# Shaping an antibody against acylphosphatase

The surface this antibody Fv covers on a Bacillales acylphosphatase is formed by two helices and an adjoining loop. One helix displays aromatic and amide side chains, while the other runs into a glycine-proline turn with accessible backbone.

Target sequence: MEKNEVAHVIVSGRVQGVGFRYHTQFLANQLHIRGWVRNNDDGSVEVMAEGEQKAMEKFIAGLKKGPSRFAKVTDVYIEYLPNQEHFKDFRVLY

Starting Fv: VH: QVQLVQSGAEVKKPGASVKVSCKASGYVFPYLVIHWVRQAPGQGLEWMGYIFFVFDIAKYNEKFRGKATMTSDTSASTAYMELSSLRSDDTAVYYCARLNLGSLSFDYWGQGTTVTVSS VL: DIVMTQSPSTLSASVGDRVTITCKASQDMGKYSAWYQQKPGKAPKLLISDTTRLQSGVPSRFSGSGSGTEFTLTISSLQPDDFATYFCQQADFSTWTFGQGTKLEIK

Predicted starting complex, target first:
């Protein structure tokens, strides 16, 4: 049985204005990851993700790849949180 | 802007296979998702499935599971759909289309590939 | 499974008429609905995404509306170029479903 995990992820680089949030949302839905994604004022993309351990590994690997030639992921910060949140879907926050 | 160019028309006999290609050009991103949609003569549009290039994820409408196989060649920006064990009711125009990830709509379409299955 | 019921199947109208095409989904799809125009021998063309968002280059006489399970495409003043077949689409992240189509014919 795979454990349910909750991760807080900050993606840095040239990651805003390039469709990153929508790519993140589509990927999350394919992997059954719940949570949200948003643009931060400092130019980073912030993700809260909840799902099974193997799906989370694939999800994070997908975030690290970056979405396009106009986007470049330069850093990914990951913090695993206590499993006390239960998101029902994966949303883009504005 | 994205352009989708499909392979040419095919005429096949029942029991054969066909492989249709869909080459994307323009600003093609690693997150390209190509859907396949069929339209039988005089009929509506029918969603078949998609291929998500970078993540090597293919998903199918259950109706076409086992009939269609969707693959991609990311380095060539080309999606493929192979139809096996062709029957006369597989005669249709087959379109590829790009998924807009924000709206889940199809914003770019290939010109269509006519596949005719006749005995 | 999501079922899309589009009505009418055929619509006869004159230039200048206001026409409405309706699509009903078997479940609430949220904002992921779209409308396409198709002319004979051509690929479909996206007109409206996100229920109401007009695509670039699409004339303002086209509009979309709806909520819940019922969605409409309206052409406020029909032009000669608008005689075509129209398809609605609903989607979630797993499934894409088209309505059966509405053929809009000149009266």
């Amino acid at each position: 049985m795979e454990k349910n995990e909750v991760a807080h992820v900050i993606v840095s680089g040239r990651v805003q204005g390039v469709g990153f949030r929508y790519h993140t949302q589509f990927l999350a839905n394919q992997l059954h990851i719940r949570g949200w994604v948003r643009n931060n004022d400092d130019g980073s993309v912030e993700v809260m993700a909840e799902g099974e351990q193997k799906a989370m590994e694939k999800f994070i690997a997908g975030l690290k790849k970056g979405p396009s030639r106009f986007a470049k992921v330069t850093d990914v910060y990951i913090e695993y949180l206590p499993n006390q949140e239960h998101f029902k879907d994966f949303r883009v926050l504005y | 802007q994205v352009q989708l160019v499909q392979s040419g028309a095919e005429v096949k006999k029942p029991g054969a296979s066909v492989k249709v290609s869909c080459k994307a050009s323009g600003y093609v991103f690693p997150y390209l998702v190509i859907h396949w949609v069929r339209q039988a003569p005089g009929q509506g549009l029918e969603w078949m499935g998609y291929i998500f290039f970078v993540f090597d994820i293919a998903k199918y409408n259950e109706k076409f599971r086992g009939k269609a196989t969707m693959t991609s060649d990311t380095s060539a920006s080309t999606a493929y759909m192979e139809l096996s064990s062709l029957r006369s009711d597989d005669t249709a125009v087959y379109y590829c289309a790009r998924l807009n990830l924000g709206s889940l709509s199809f914003d770019y379409w290939g010109q269509g590939t006519t596949v005719t299955v006749s005995s | 499974d999501i079922v899309m019921t589009q009505s009418p199947s055929t619509l006869s109208a004159s230039v200048g008429d206001r026409v409405t095409i309706t699509c009903k989904a078997s479940q609430d799809m949220g904002k992921y609905s779209a409308w396409y125009q198709q002319k004979p021998g051509k690929a479909p063309k996206l007109l409206i995404s996100d229920t109401t968002r007009l695509q670039s280059g699409v004339p303002s006489r086209f509009s979309g509306s709806g909520s819940g399970t019922e969605f409409t495409l309206t052409i406020s003043s029909l032009q000669p170029d608008d005689f075509a077949t129209y398809f609605c689409q609903q989607a979630d992240f797993s499934t894409w479903t088209f309505g059966q189509g509405t053929k809009l014919e000149i009266k």

All structures and binding effects here come from computation, not measurement. Numbering is sequential along each chain. Antibody residues are marked heavy or light, and all others belong to the target. Each variant is built on the current lead, initially the starting Fv, and its swaps carry forward only if it takes over.

## 1. Heavy G102N

Will heavy G102N let the antibody engage the target more strongly?

Prediction: No, less strongly. Heavy Gly102, in CDR-H3, only grazes Tyr22, and with asparagine there the antibody cannot be placed reliably. A polar amide may suit this spot poorly, though the contacts do not show why.

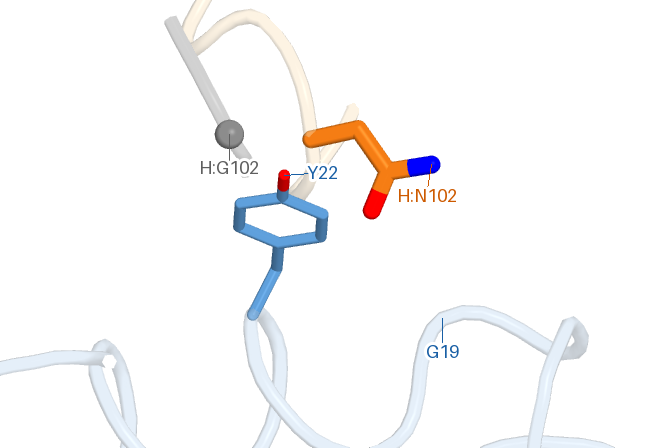
Heavy G102N near Gly19 and Tyr22, with the old side chain gray, the new one orange and target residues blue. The close-ups each come from a single predicted structure, whose polar contacts are dashed; a bond that most other predictions lack is treated as absent in the text.

## 2. Heavy Y31N with light F93S

Is binding diminished in the variant carrying heavy Y31N and light F93S?

Prediction: Yes, greatly. Heavy Tyr31 lies against His23, Gly66 and Pro67 and hydrogen-bonds to the Gly62 backbone, while light Phe93 covers Gln25, Phe26 and Asn29. No dependable complex emerges, perhaps because small polar groups cannot replace two broad rings.

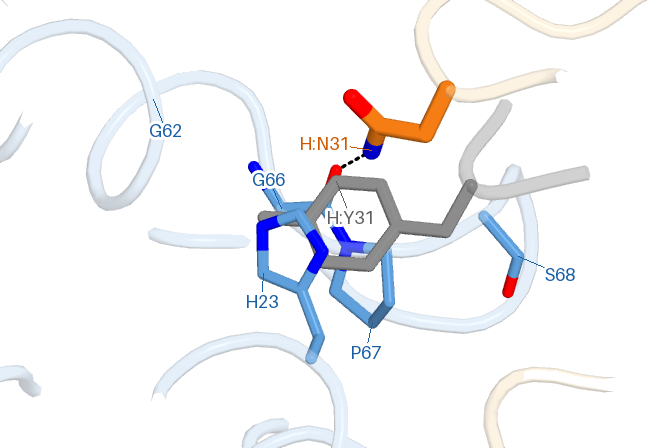
Heavy Y31N beside His23, Gly62, Gly66 and Pro67.

## 3. Heavy Y31G/L104V

Following heavy Y31G/L104V, how does the antibody compare with the current lead?

Prediction: It binds far worse. Glycine removes the CDR-H1 ring beside His23, and valine shortens heavy Leu104, which meets Phe26. Both could leave gaps, although the new arrangement is uncertain.

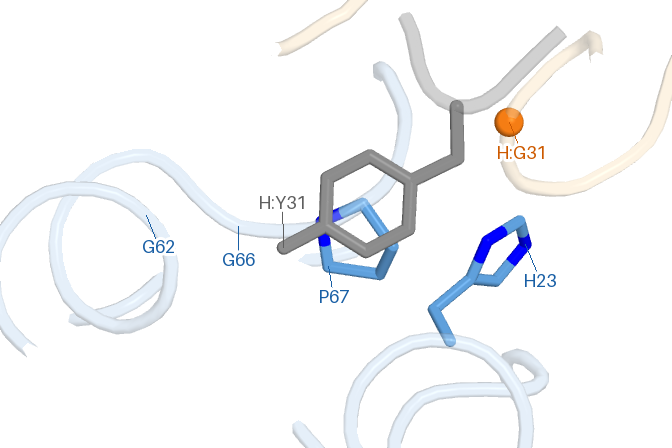
Heavy Y31G with His23, Gly62, Gly66 and Pro67.

## 4. Heavy Y31W/F55V/L101I

If the current lead acquires heavy Y31W/F55V/L101I, which way does binding move?

Prediction: Probably nowhere. Heavy Trp31 adds Thr24 and Leu27 as neighbors and hydrogen-bonds to the backbone of Gly66 instead of Gly62. Heavy Val55 trades Leu27 and Gly62 for Leu31, while heavy Ile101 keeps His23 and Phe26 but releases Tyr22. Gains and losses may cancel.

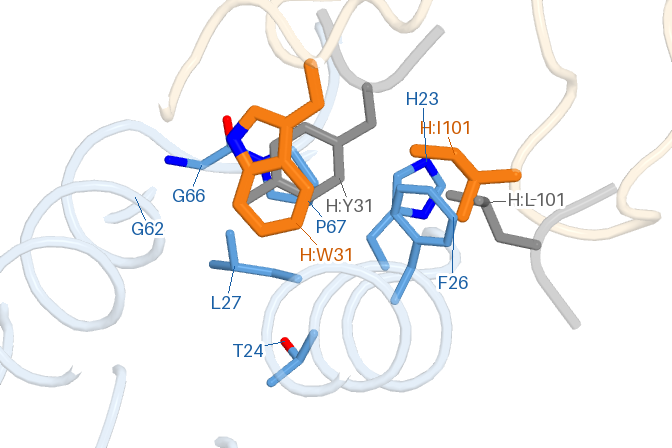
Heavy Y31W/L101I among His23, Thr24, Phe26, Leu27 and Gly66.

## 5. Heavy Y50M/F55S with light F93L

Would you call heavy Y50M/F55S with light F93L a gain or a loss?

Prediction: Seemingly a large loss. Methionine lacks the hydroxyl that heavy Tyr50 offers Gln30, serine offers Leu27 little hydrophobic surface, and leucine replaces the light-chain ring against Phe26. With three aromatics gone and no trustworthy structure, the blame cannot be divided.

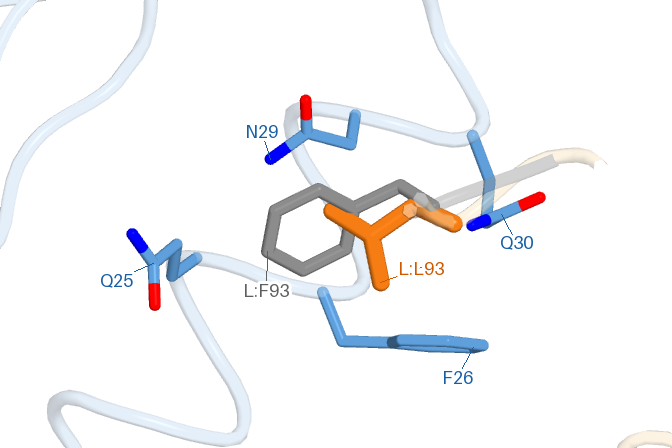
Light F93L overlaid on the lead's pose, near Gln25, Phe26, Asn29 and Gln30.

## 6. Heavy Y27A/G102W with light F93T

Will heavy Y27A/G102W with light F93T strengthen the antibody's hold?

Prediction: No, it holds much less strongly. Alanine removes the ring resting on Phe70, tryptophan adds bulk near Tyr22, and threonine offers Phe26 less cover. Any of these might explain why the binding geometry is now unsettled.

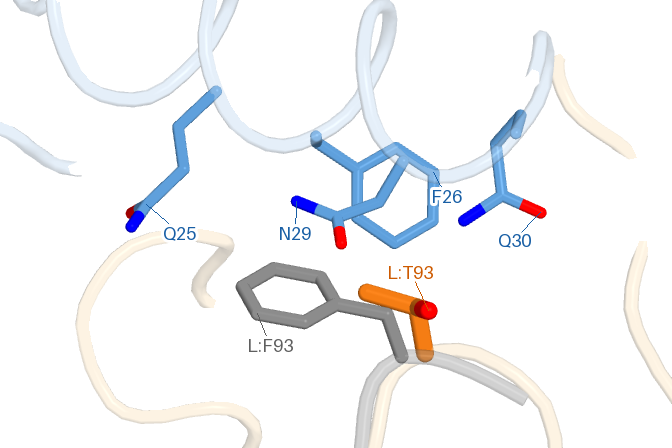
Light F93T superimposed on the lead's pose, beside Gln25, Phe26 and Asn29.

## 7. Heavy F29D

Is binding diminished in the heavy F29D variant?

Prediction: No; it is enhanced. Heavy Phe29, in CDR-H1, leans on Ser68, whereas aspartate makes no lasting target contact, so contacts do not explain the gain. Its negative charge may complement nearby Arg69. This variant becomes the current lead.

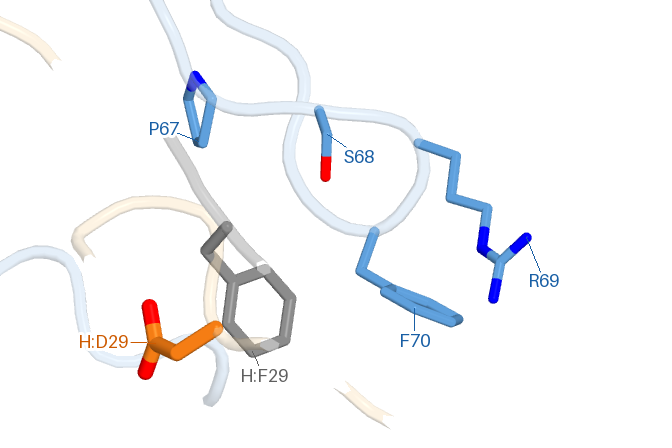
Heavy F29D alongside Pro67, Ser68, Arg69 and Phe70.

## 8. Heavy Y31H/L104I

After heavy Y31H/L104I, how does binding compare with the current lead's?

Prediction: It is far worse. In this lead, heavy Tyr31 rests on His23 and Pro67, and heavy Leu104 just brushes Phe26. A smaller, more polar ring or the shifted branch of isoleucine could spoil the fit, but no reliable structure distinguishes them.

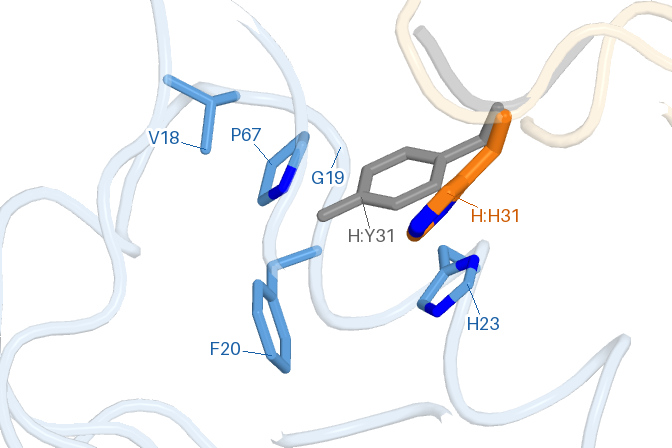
Heavy Y31H laid onto the lead's pose, near Phe20, His23 and Pro67.

## 9. Heavy I57Q with light Y32Q/F93S

Suppose the current lead acquires heavy I57Q and light Y32Q/F93S: where does binding go?

Prediction: Steeply downward, most likely. Heavy Ile57 and light Tyr32 merely skim Gln30 and Gln25, respectively, while light Phe93 sits firmly against that helix. Losing its ring is the likeliest cause, though the swaps come together and their new contacts are unknown.

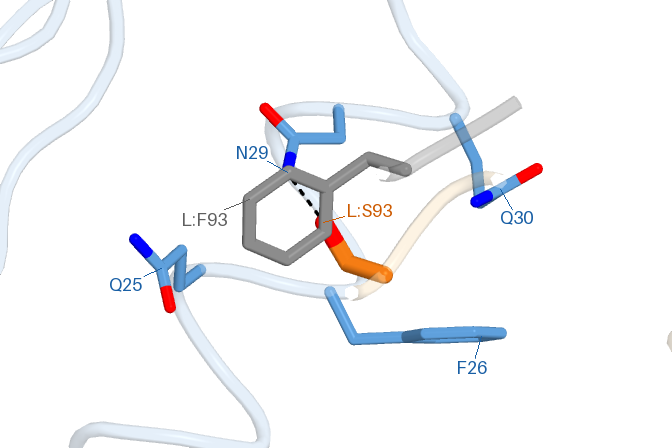
Light F93S facing Gln25, Phe26, Asn29 and Gln30.

## 10. Heavy F55N/I57Q/L99W

In your view, is heavy F55N/I57Q/L99W a gain or a loss?

Prediction: Seemingly a severe loss. Two amides replace hydrophobic CDR-H2 side chains near Leu27, Gly62 and Gln30, and tryptophan may crowd Phe26 where heavy Leu99 fits. The variant finds no convincing position on the target.

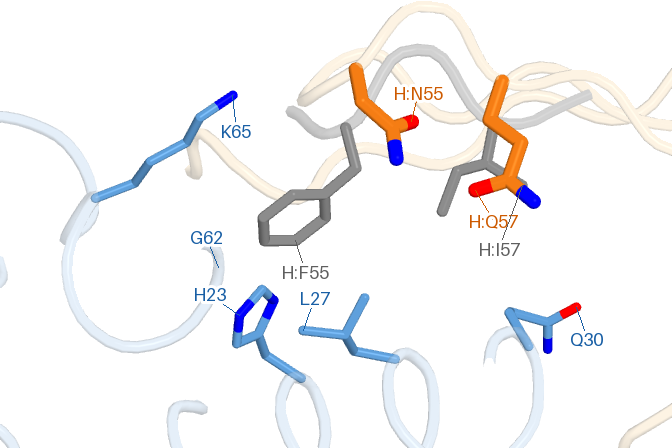
Heavy F55N/I57Q overlaid on the lead's pose, with Leu27, Gln30 and Gly62.

## 11. Heavy Y31W

Will heavy Y31W alone let the antibody engage more strongly?

Prediction: No, about as strongly. Tryptophan keeps His23 and Pro67, reaches Leu27, Gly62 and Gly66, and hydrogen-bonds to the Gly66 backbone. Yet heavy Tyr50 leaves Phe26 and heavy Leu101 leaves Tyr22, which may offset the larger ring's gains.

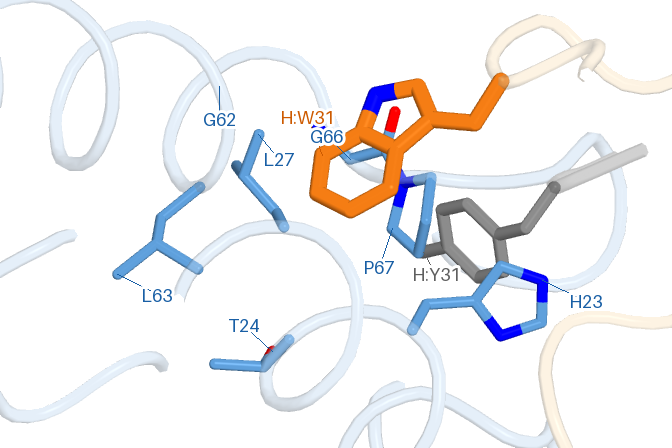
Heavy Y31W amid His23, Leu27, Gly62, Gly66 and Pro67.

## 12. Light Y32F/F93I

Does light Y32F/F93I diminish binding?

Prediction: Yes, sharply. Light Tyr32, at the fringe near Gln25, loses only its hydroxyl, while a branched chain replaces the flat ring of light Phe93 against Phe26. The resulting geometry is unclear, but hydrophobicity alone may be insufficient at this CDR-L3 position.

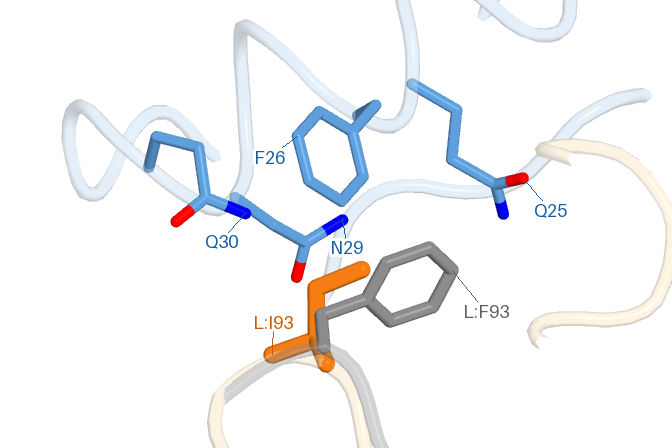
Light F93I set onto the lead's pose, by Gln25, Phe26 and Asn29.

## 13. Heavy V33M/L101E

Following heavy V33M/L101E, how does the antibody measure up to the current lead?

Prediction: It binds much worse. Heavy Val33 and heavy Leu101 both touch Phe26, the latter also meeting Tyr22 and His23. Burying a charge there is probably costly, and methionine may be too long, though no firm structure confirms either idea.

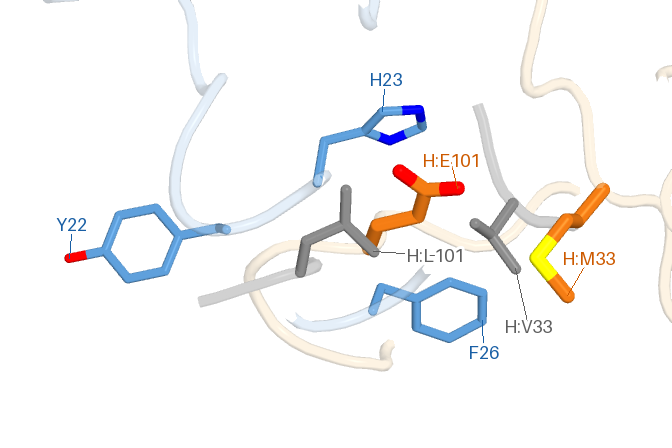
Heavy V33M/L101E around Tyr22, His23 and Phe26.

## 14. Heavy P30H/Y31Q with light F93Y

If the current lead takes on heavy P30H/Y31Q and light F93Y, which direction does binding move?

Prediction: Downward, most likely. Heavy His30 gives up Pro67 and scarcely reaches Arg69. Heavy Gln31 keeps Pro67 and hydrogen-bonds to the Gly66 backbone but loses His23. Light Tyr93 preserves the ring's packing, exchanging a backbone hydrogen bond to Gln30 for a bond to Gln25. The new polar contacts apparently fail to repay what is lost.

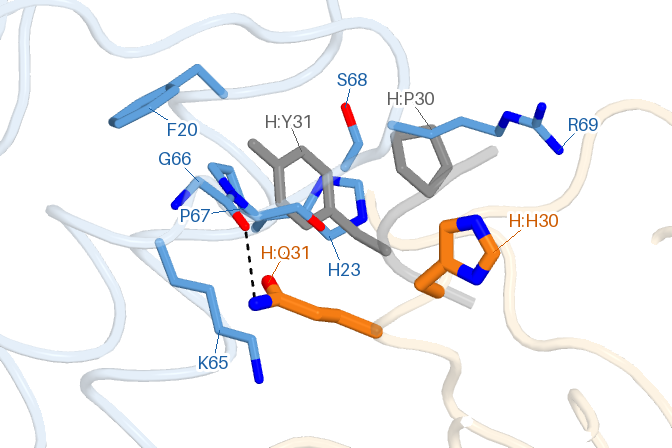
Heavy P30H/Y31Q near His23, Gly66, Pro67 and Arg69.

## 15. Heavy F55V/I57L/L101I

Would you judge heavy F55V/I57L/L101I a gain or a loss?

Prediction: Seemingly a large gain. Heavy Leu57 settles against Gln30, which isoleucine hardly reaches. Heavy Val55 only skims Leu27 and Lys58, and heavy Ile101 retains His23 and Phe26 without Tyr22. Elsewhere, heavy Asp29 gains a hydrogen bond to the Arg69 backbone and heavy Tyr31 meets Leu27, suggesting that the reshaped side chains let CDR-H1 seat better.

Variant 4 shares two of these swaps without benefit, which points toward heavy I57L, but its other differences prevent firm credit. All three pass into the new current lead.

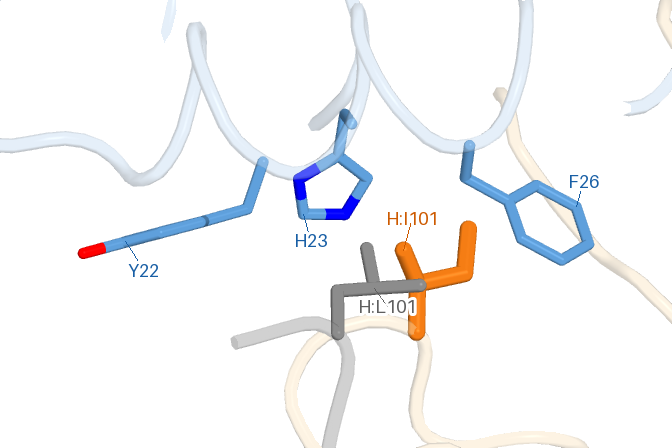
Heavy L101I beside Tyr22, His23 and Phe26.

## 16. Heavy D29Y/V55Q

Will heavy D29Y/V55Q make the antibody bind more strongly?

Prediction: No, far less strongly. Tyrosine replaces the aspartate that touches Ser68 and bonds to the Arg69 backbone, while glutamine brings a polar group toward Leu27. Either could hurt, and the variant's placement remains doubtful.

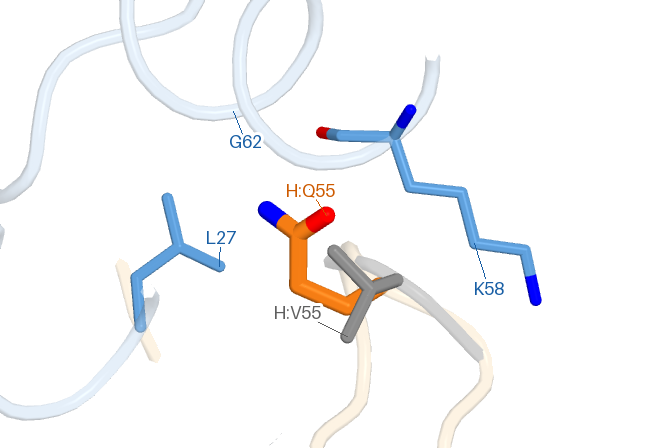
Heavy V55Q superimposed on the lead's pose, near Leu27, Lys58 and Gly62.

## 17. Heavy Y31W

Is binding diminished when this lead receives heavy Y31W?

Prediction: No, it is essentially unchanged. Tryptophan retains tyrosine's neighbors, adds Thr24 and Leu63, and hydrogen-bonds to the backbones of Gly62 and Gly66. The contacts do not reveal why this brings no advantage. Tyrosine stays.

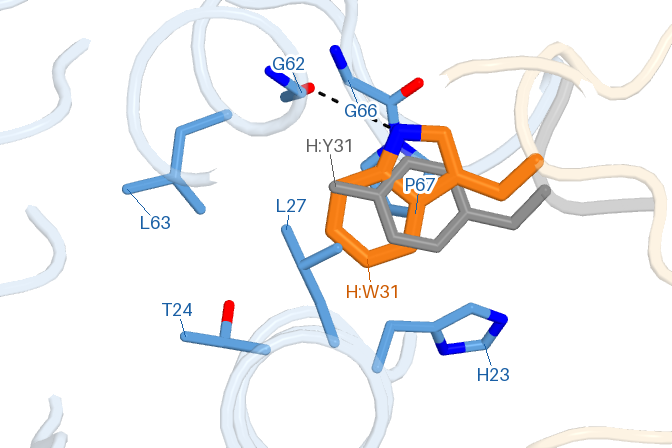
Heavy Y31W with His23, Thr24, Gly62, Leu63 and Gly66.

## 18. Heavy P30N/G102P

Following heavy P30N/G102P, how does the antibody compare with the current lead?

Prediction: It binds better. Heavy Pro30 rests on Pro67 and Ser68 but cannot donate a hydrogen bond. Heavy Asn30 bonds to the backbones of Lys65 and Gly66, and its own backbone pairs with that of Pro67. Heavy Pro102 lies against Tyr22 and His23, where glycine has no steady contact, and may also stiffen CDR-H3. Together they appear to outweigh losses that include the bond from heavy Asp29 to Arg69. Both swaps are kept.

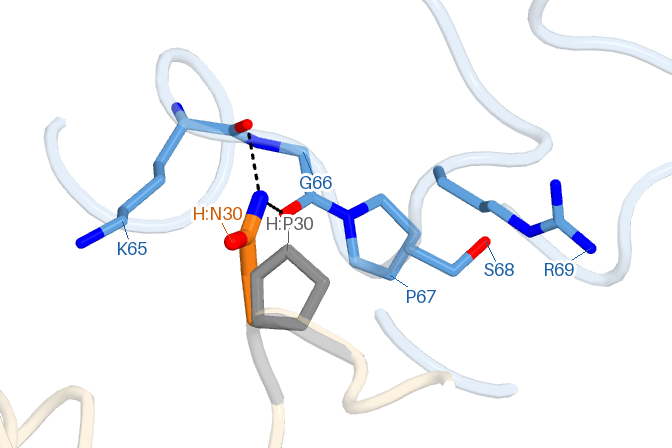
Heavy P30N alongside Lys65, Gly66, Pro67 and Ser68.

## What this target wants

Variant 18 is the best overall. It carries heavy F29D/P30N/F55V/I57L/L101I/G102P and is predicted to bind far better than the start, with a confidently modelled interface.

Final Fv: VH: QVQLVQSGAEVKKPGASVKVSCKASGYVDNYLVIHWVRQAPGQGLEWMGYIFFVVDLAKYNEKFRGKATMTSDTSASTAYMELSSLRSDDTAVYYCARLNIPSLSFDYWGQGTTVTVSS VL: DIVMTQSPSTLSASVGDRVTITCKASQDMGKYSAWYQQKPGKAPKLLISDTTRLQSGVPSRFSGSGSGTEFTLTISSLQPDDFATYFCQQADFSTWTFGQGTKLEIK

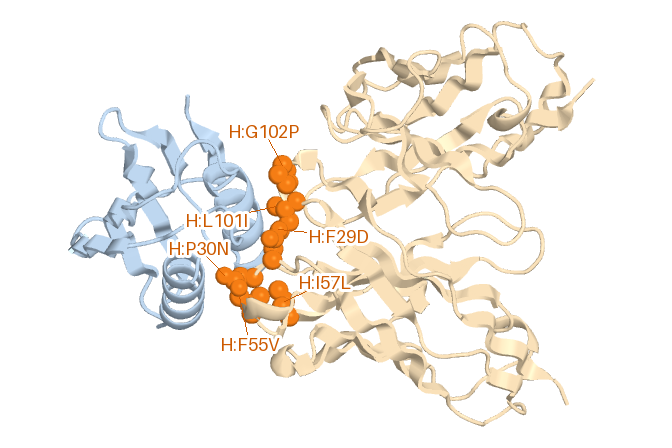
The whole final complex, with the target pale blue, the antibody pale orange and side chains that differ from the start as orange spheres.

The predictions favor a hydrophobic collar around Phe26, built from heavy Val33, Phe52, Leu99, Ile101 and Leu104 together with light Phe93. They also favor a large aromatic at heavy position 31, bridging His23 and the Gly62 to Pro67 stretch; tyrosine and tryptophan serve about equally.

Along the target's loop, they prefer small polar residues: aspartate at heavy 29, the only gain isolated by a single swap, and asparagine at heavy 30 to meet the backbone. Along the helix, the favored combinations use aliphatic shapes, with heavy Val55 on Leu31, heavy Leu57 on Gln30 and heavy Pro102 on Tyr22 and His23, while heavy Tyr50 and heavy Lys59 hydrogen-bond to Gln30.

The warnings rest mostly on combined swaps. The predictions disfavor shrinking heavy Tyr31, removing the ring of light Phe93, making heavy position 55 or 57 polar, and pushing charge or bulk into the collar around Phe26.